A minibinder against an Actinomycetes transporter

The starting design is a 68-residue minibinder that lays two of its strands alongside strands of its target, a transporter from Actinomycetes, possibly represented here by a single domain. The structures and binding outcomes that follow are computational estimates, and none has been measured.

Target sequence: MSGLKLFHTTSSGVTEVASRLAEVEADVQGLVEAHMEAMLGVRFLASEYVIDCVDGGRIDSLGIDENNAPVVVEFKRGTDAGVINQGLYYMSWLMAHKGVFRGLVHDRFGAHTASRVLWSALRLICVAGDFTRYDLHAVREHRRSIDLVRYRFFGDDLLGLETIAAVGVRAQAARRGRQQATAARCENGQSPVLVEHGAGGRRGAARRGDTA

Starting binder sequence: SELIIAISPSRLTTVRIYIPGSARLSDADALARIRSFIDDDGLRPDASFDAASAVLTVRITRAARRRR

Folding the sequences together gives this model.
């Protein structure tokens, strides 16, 4: 259950605002992408980015954060055991195709920002209706920068986002709050090591799925 | 009506709430509508409102060892 509740005060007392999931995933994705910097701390780069592979993968959202870290964002309407693994796959793809990502950054934010992309700080944000204890444990085991964000709509037009820290990040946060966030950024000092054969270019890089 | 935000004290987190239409409120008025009491003697709320995006951010952090 979400730890976030909203209430209205009226002349007759205090009434809880009902919460709900999105009717379709695109509703939460579209709203978050429109306000991604304020909602996630991530500057938006691309929506529904088609990766150049035979099976036709598609990254829900790409961005770059305030530390110039590449960010993969994946959305699910409800609970989905595969969302973390899907995000990890897309992180790996991005690491193997850094030129593609730098091109997106260059086109949107210019050459200076593109030259400053910090690959060691690459991160994943999963936005979903809920996460299981299994998801929280999995994030800790991966030792990667992964944020789990629970969403709910409230009433007609409010959106609440609750960062459900990975078990490692927020399970220790009761004792080491800001240290865990800092350590997560510092632990990404790895260099790229794997060379991928390019399957093709950035097919449909600006293509967006607005269908609900 | 006035919106009240209640956050569970069981975890450290950042909560963001998109409140369309609130961009016409001053920061003080928007923050005054946020009544959150997180009752854990180690946890402290902090809040900021971005009028341009209409996003309220509430950060629940653990206080340093000097809290009273």
């Amino acid at each position: 259950m979400s730890g976030l509740k909203l209430f209205h005060t009226t002349s007759s007392g205090v009434t809880e605002v009902a919460s709900r999931l999105a009717e379709v995933e695109a509703d939460v994705q579209g709203l978050v992408e429109a306000h991604m910097e304020a909602m996630l701390g991530v500057r938006f780069l691309a929506s529904e980015y088609v990766i150049d592979c035979v099976d036709g993968g598609r990254i829900d959202s790409l961005g770059i954060d305030e530390n110039n870290a590449p960010v993969v964002v994946e959305f699910k309407r409800g609970t989905d055991a595969g969302v973390i693994n899907q995000g990890l796959y897309y992180m790996s793809w991005l690491m193997a195709h850094k030129g593609v990502f730098r091109g997106l950054v260059h086109d949107r934010f210019g050459a200076h920002t593109a030259s400053r992309v910090l690959w060691s700080a690459l991160r994943l944000i999963c936005v979903a209706g809920d996460f299981t204890r299994y998801d929280l444990h999995a994030v800790r085991e991966h030792r990667r920068s992964i944020d789990l964000v629970r969403y709910r709509f409230f009433g007609d037009d409010l959106l609440g986002l609750e960062t459900i820290a990975a078990v490692g990040v927020r399970a220790q946060a009761a004792r080491r709050g800001r240290q865990q966030a800092t350590a997560a950024r510092c632990e990404n000092g790895q260099s790229p090591v794997l060379v991928e054969h390019g399957a093709g270019g950035r097919r449909g890089a600006a293509r967006r799925g607005d269908t609900a | 009506s006035e919106l009240i935000i209640a956050i569970s004290p069981s975890r450290l987190t950042t909560v963001r709430i998109y409140i369309p239409g609130s961009a016409r409120l001053s920061d003080a008025d928007a923050l005054a509508r946020i009544r959150s009491f997180i009752d854990d003697d180690g946890l402290r709320p902090d809040a900021s409102f971005d009028a341009a995006s209409a996003v309220l951010t509430v950060r629940i952090t653990r206080a340093a060892r000097r809290r009273r």

The binder's first strand and the loop after it pair, backbone to backbone, with the target stretch from G3 to T9. Its second strand pairs with target L159, L161 and T163. Binder L3, I5, V15, I17 and I19 cover a hydrophobic patch formed by target L4, L6 and L158, while binder R16, Y18 and V55 reach a helical surface bearing target L31, H35, A38 and M39. Each mutant is compared with the baseline, the best design up to that point.

The first mutation, T14->R, replaces a second-strand threonine whose backbone hydrogen bonds to target T163. The mutant is predicted to underperform the baseline in binding and is set aside. Arginine keeps the backbone bond, but the pose shifts. Although contacts form elsewhere, binder V15 leaves target E162 and binder I17 leaves target L6, which may account for the decline.

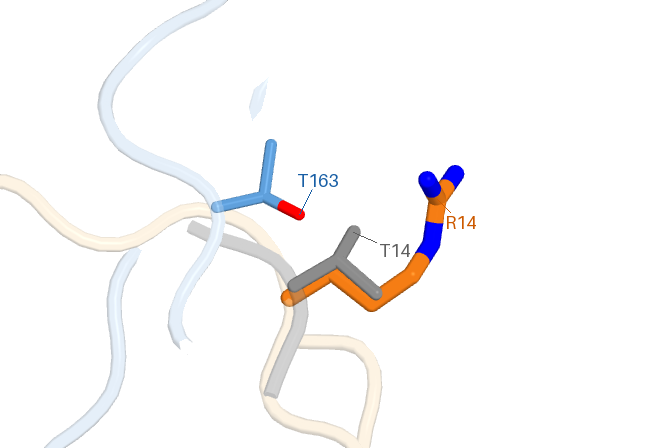
T14->R beside target T163, with the old side chain in gray overlaid on the new pose, the new side chain in orange and the target in blue. Here and below, any dashes link polar atoms that lie close in one sampled model; a bond that most other predictions lack is treated as absent in the text.

Y18->S changes a tyrosine that rests against target L31, H35 and M39 and pairs with the backbone of L159. The binder bearing it is expected to stick far worse than the baseline, so tyrosine stays. No reliable placement emerges for the mutant. Serine is probably too small to replace the ring's packing against the helical surface.

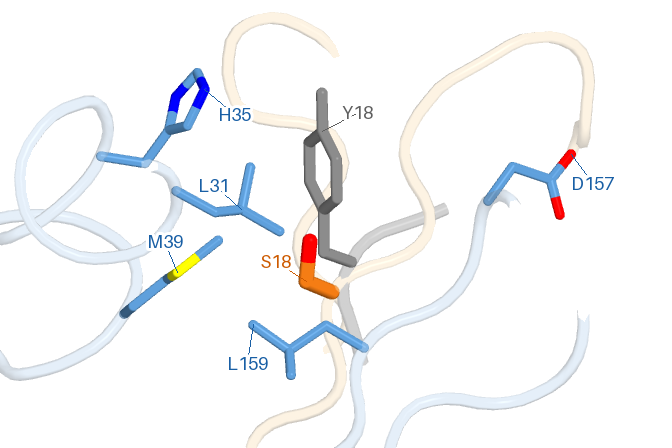
Y18->S with target L31, H35, M39, D157 and L159.

V15->F alters a valine lying against target L4 and E162. With it in place, the modelled binder appears to outbind the baseline, and F15 is carried forward. The phenylalanine keeps both contacts and also reaches target G3. As the pose adjusts, binder R16 settles against target L161 and binder I17 loses target L6. The larger ring likely fills space that valine leaves open.

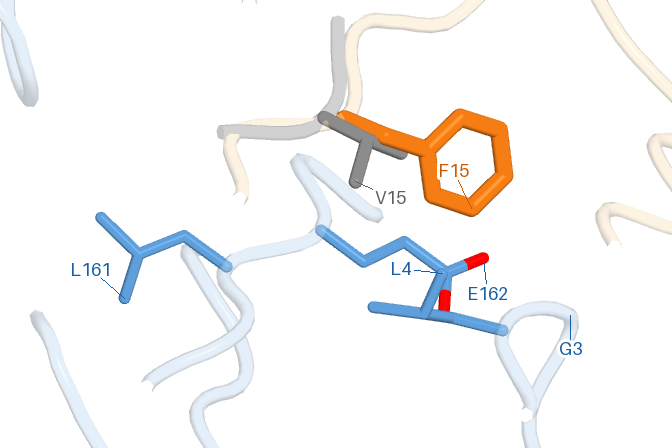
V15->F with target G3, L4, L161 and E162.

R16->L replaces an arginine that hydrogen bonds to the backbone of target A38 and M39, lies along M39 and L161, and pairs with the L161 backbone. Predicted binding falls far below that of the baseline, and arginine is retained. The mutant has no dependable pose. Leucine is shorter and its side chain cannot donate hydrogen bonds, so lost reach and lost polarity may both matter.

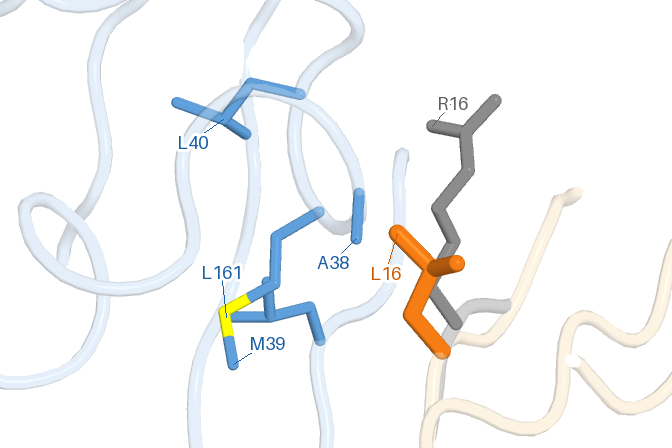
R16->L with target A38, M39, L40 and L161.

G21->K adds a side chain at a binder loop position with no lasting target contact. This binder is computed to stick far worse than the baseline and is dropped. Lysine finds no steady partner either, but the pose moves, and packing is lost between binder L3 and target L158 and between binder Y18 and target L159. The loop may need a backbone shape that glycine adopts more easily.

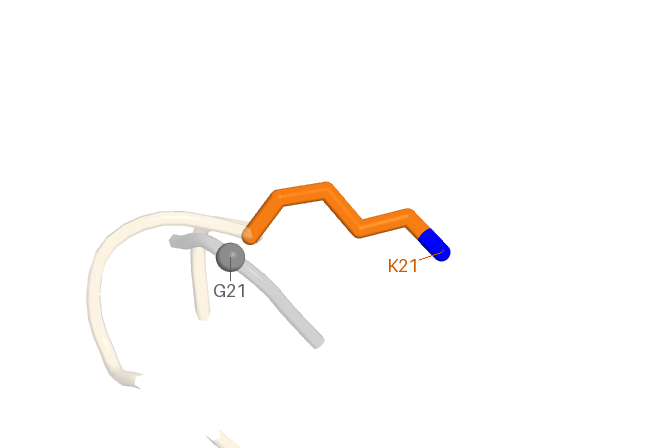
G21->K, with the old binder overlaid on the new pose and no target residue near enough to draw.

I19->M changes the residue just past the binder's second strand, which touches target L158. With methionine there, the binder appears in the prediction to outbind the baseline, and M19 joins F15. It still meets L158, while the pose shifts and binder Y18 gains a hydrogen bond to target H35. A flexible, unbranched side chain may let the neighboring tyrosine seat more favorably.

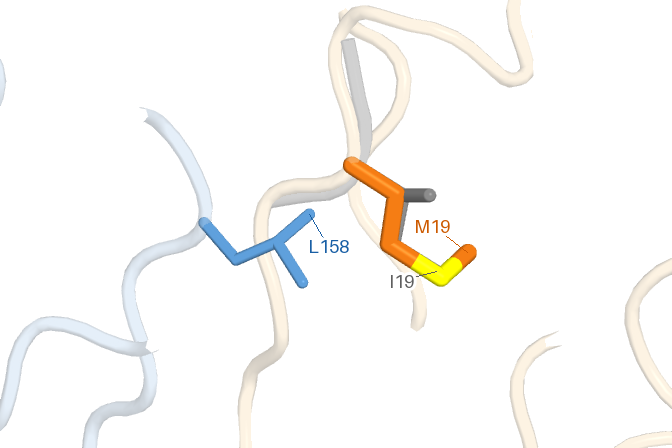
I19->M beside target L158.

M19->T exchanges that methionine, in contact with target L158, for threonine. The mutant is predicted to underperform the baseline by a wide margin, so methionine remains. No trustworthy bound arrangement is found. Threonine is smaller and more polar than either isoleucine or methionine, which suggests that L158 needs a substantial hydrophobic partner.

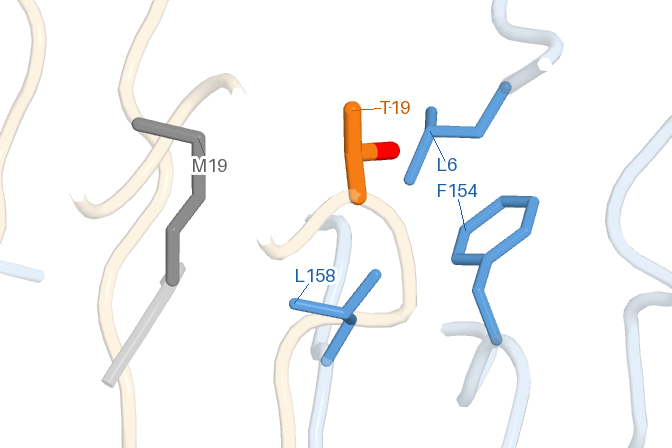
M19->T overlaid on the earlier pose, with target L6, F154 and L158.

E2->R reverses the charge of a first-strand residue that hydrogen bonds through its backbone to target T9. The resulting binder is expected to stick worse than the baseline and is not kept. The bonds to T9 persist, and binder S1 gains one to target H8. These contacts do not explain the decline.

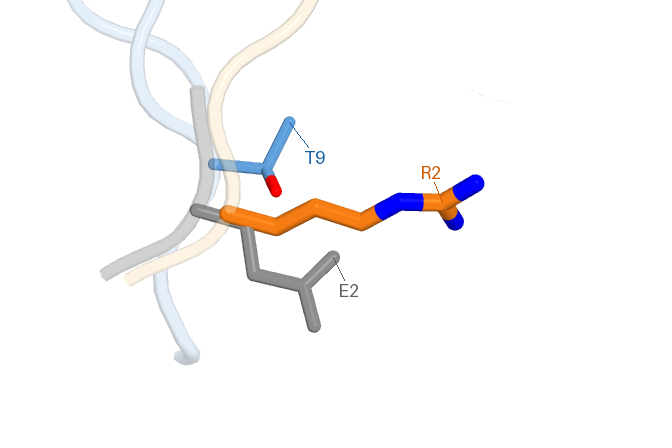
E2->R beside target T9, with the old binder overlaid on the new pose.

S8->T adds a methyl group to a loop serine whose backbone bonds to target G3. With threonine in place, the modelled binder appears to bind less well than the baseline, and serine stays. The backbone bond is unchanged. Branching may suit this loop poorly, though the contacts offer no evidence for it.

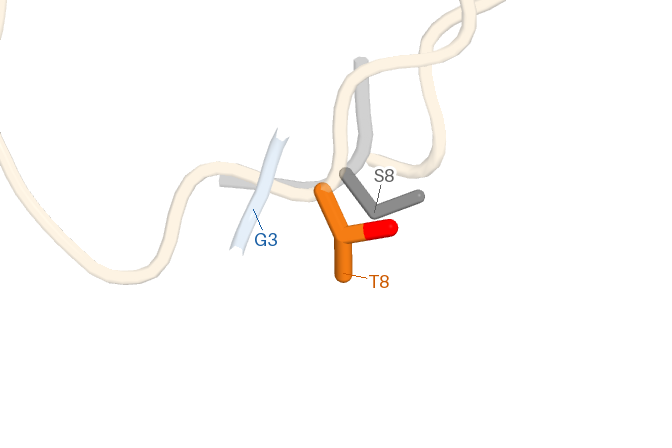
S8->T beside target G3.

D50->F replaces an aspartate on the binder's fourth strand that only grazes target A38. The mutant trails the baseline in predicted binding and is discarded. Phenylalanine does press against A38, and binder S53 now touches and hydrogen bonds to target H35, but binder Y18 loses its own bond to H35. The new contacts seem a poor exchange for that bond.

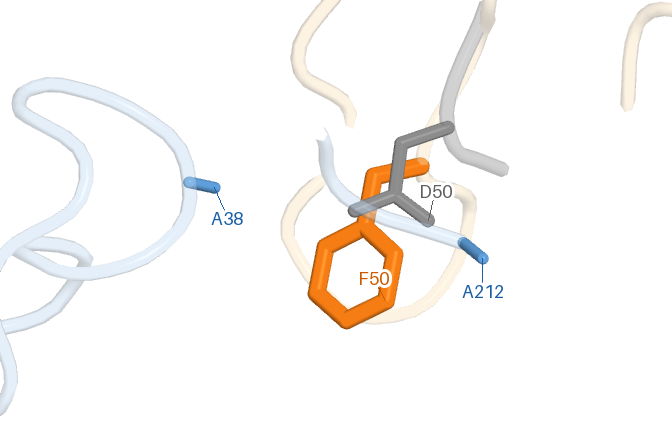
D50->F with target A38 and A212.

S8->L returns to the serine paired with the backbone of target G3. The binder bearing leucine is computed to stick worse than the baseline, so serine is again retained. Leucine preserves the bond and adds packing against G3. Since threonine also falls short, this loop position seems to prefer a small polar residue to extra bulk.

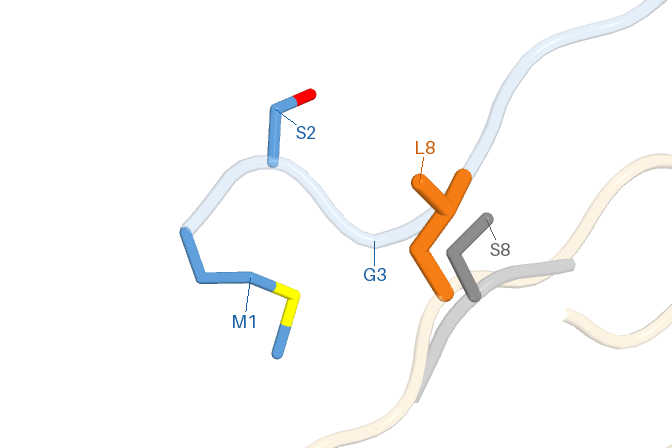
S8->L with target M1, S2 and G3.

F15->N puts an amide in place of the ring lying against target G3, L4 and E162. With this mutation, predicted binding is far weaker than the baseline's, and F15 stays. Asparagine touches only E162. The pose shifts, binder T13 loses its hydrogen bond to the backbone of target T163, and binder R16 no longer packs against target L161. The order of phenylalanine, then valine, then asparagine points to a need for hydrophobic bulk near target L4.

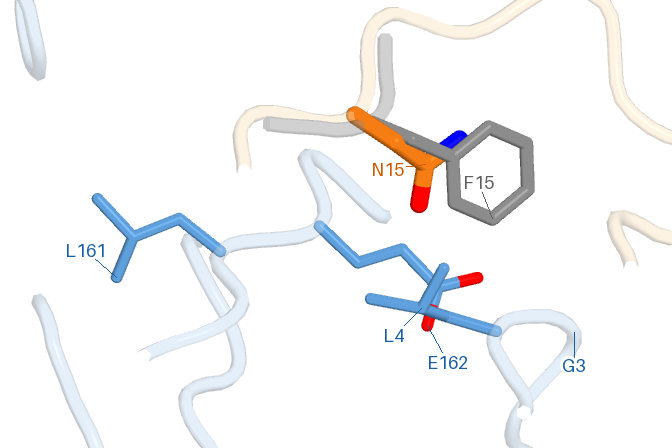
F15->N with target G3, L4, L161 and E162.

R59->K swaps one basic residue for another on the binder's fifth strand, where arginine has no consistent target contact. The mutant is predicted to roughly match the baseline, which is left unchanged. Lysine makes no steady contact either, as fits a conservative change outside the interface.

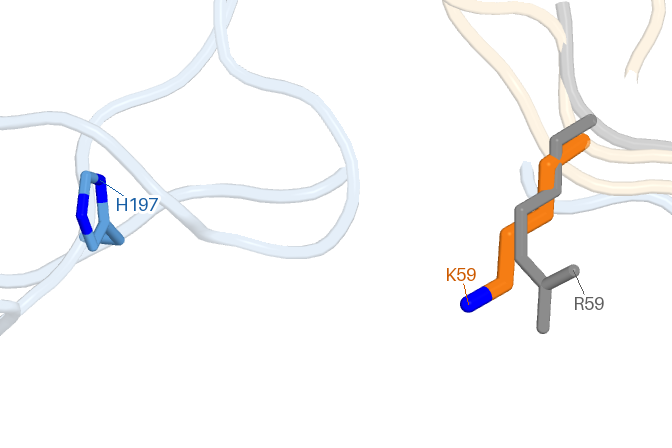
R59->K with target H197.

R16->Y replaces the arginine that, in the present baseline, hydrogen bonds to the backbone of target M39 and lies against M39 and L161. This binder is expected to stick worse than the baseline and is not adopted. Tyrosine keeps that packing and the strand pairing with L161 and adds contact with target A38, but the bond to M39 is gone. Its smaller penalty than leucine's suggests that a long side chain does part of the job and arginine's hydrogen bond adds to it.

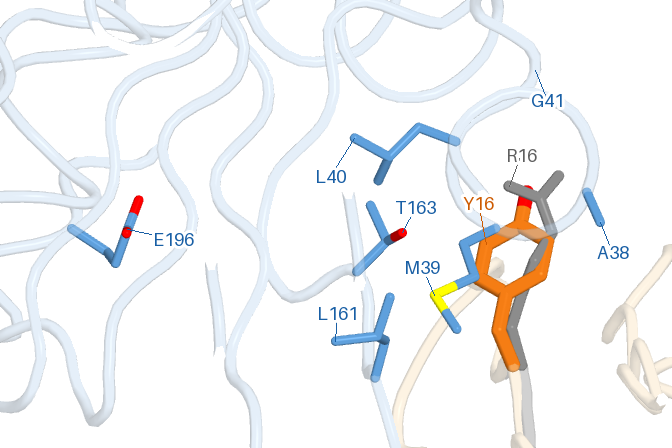
R16->Y among target residues including A38, M39, L40 and L161.

I4->Y changes a first-strand isoleucine paired with the backbone of target F7. With tyrosine in place, the modelled binder appears to underperform the baseline, and isoleucine is kept. The pairing survives and the ring rests against target T9, so the contacts leave the loss unexplained.

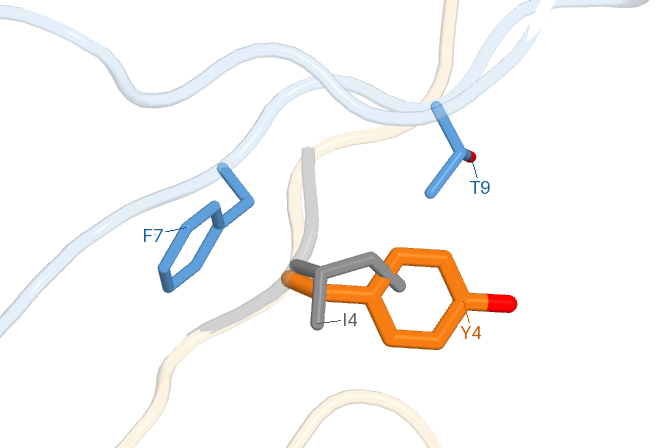
I4->Y with target F7 and T9.

The best design overall carries V15->F and I19->M and is predicted to bind far better than the starting design. Its interface is modelled with confidence and also includes a salt bridge between binder R11 and target E162.

Final binder sequence: SELIIAISPSRLTTFRIYMPGSARLSDADALARIRSFIDDDGLRPDASFDAASAVLTVRITRAARRRR

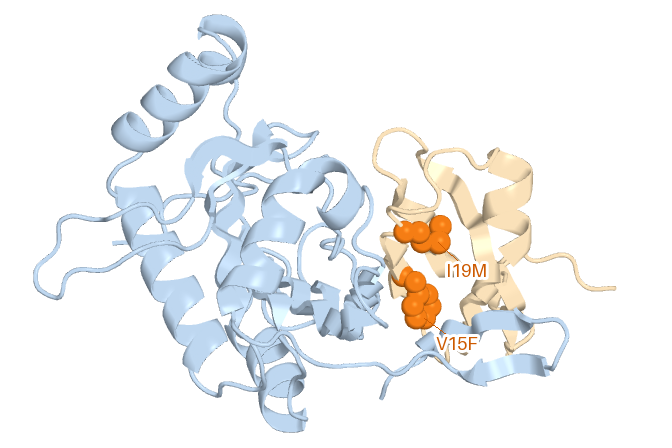
The whole final complex, with the target in pale blue, the binder in pale orange and the changed side chains, F15 and M19, as orange spheres.

Against this target, the predictions favor a binder that pairs its backbone with both target stretches, G3 to T9 and L159 to T163, and covers target L4, L6 and L158 with hydrophobic side chains. Among the positions tested, the binder's second strand and the following loop carry the interface. They do best with a large hydrophobic ring at 15 over target G3 and L4, arginine at 16 to reach the backbone of target M39, tyrosine at 18 against target L31, H35 and M39, a flexible hydrophobic residue at 19 beside target L158, and glycine at 21.

The predictions weigh most heavily against small polar residues at binder positions 15, 18 and 19, leucine at 16 and lysine at 21. They also disfavor arginine at 2 or 14, tyrosine at 16 and added bulk at 4, 8 or 50. New contacts alone are a poor guide, since several mutants gain them and still lose predicted affinity.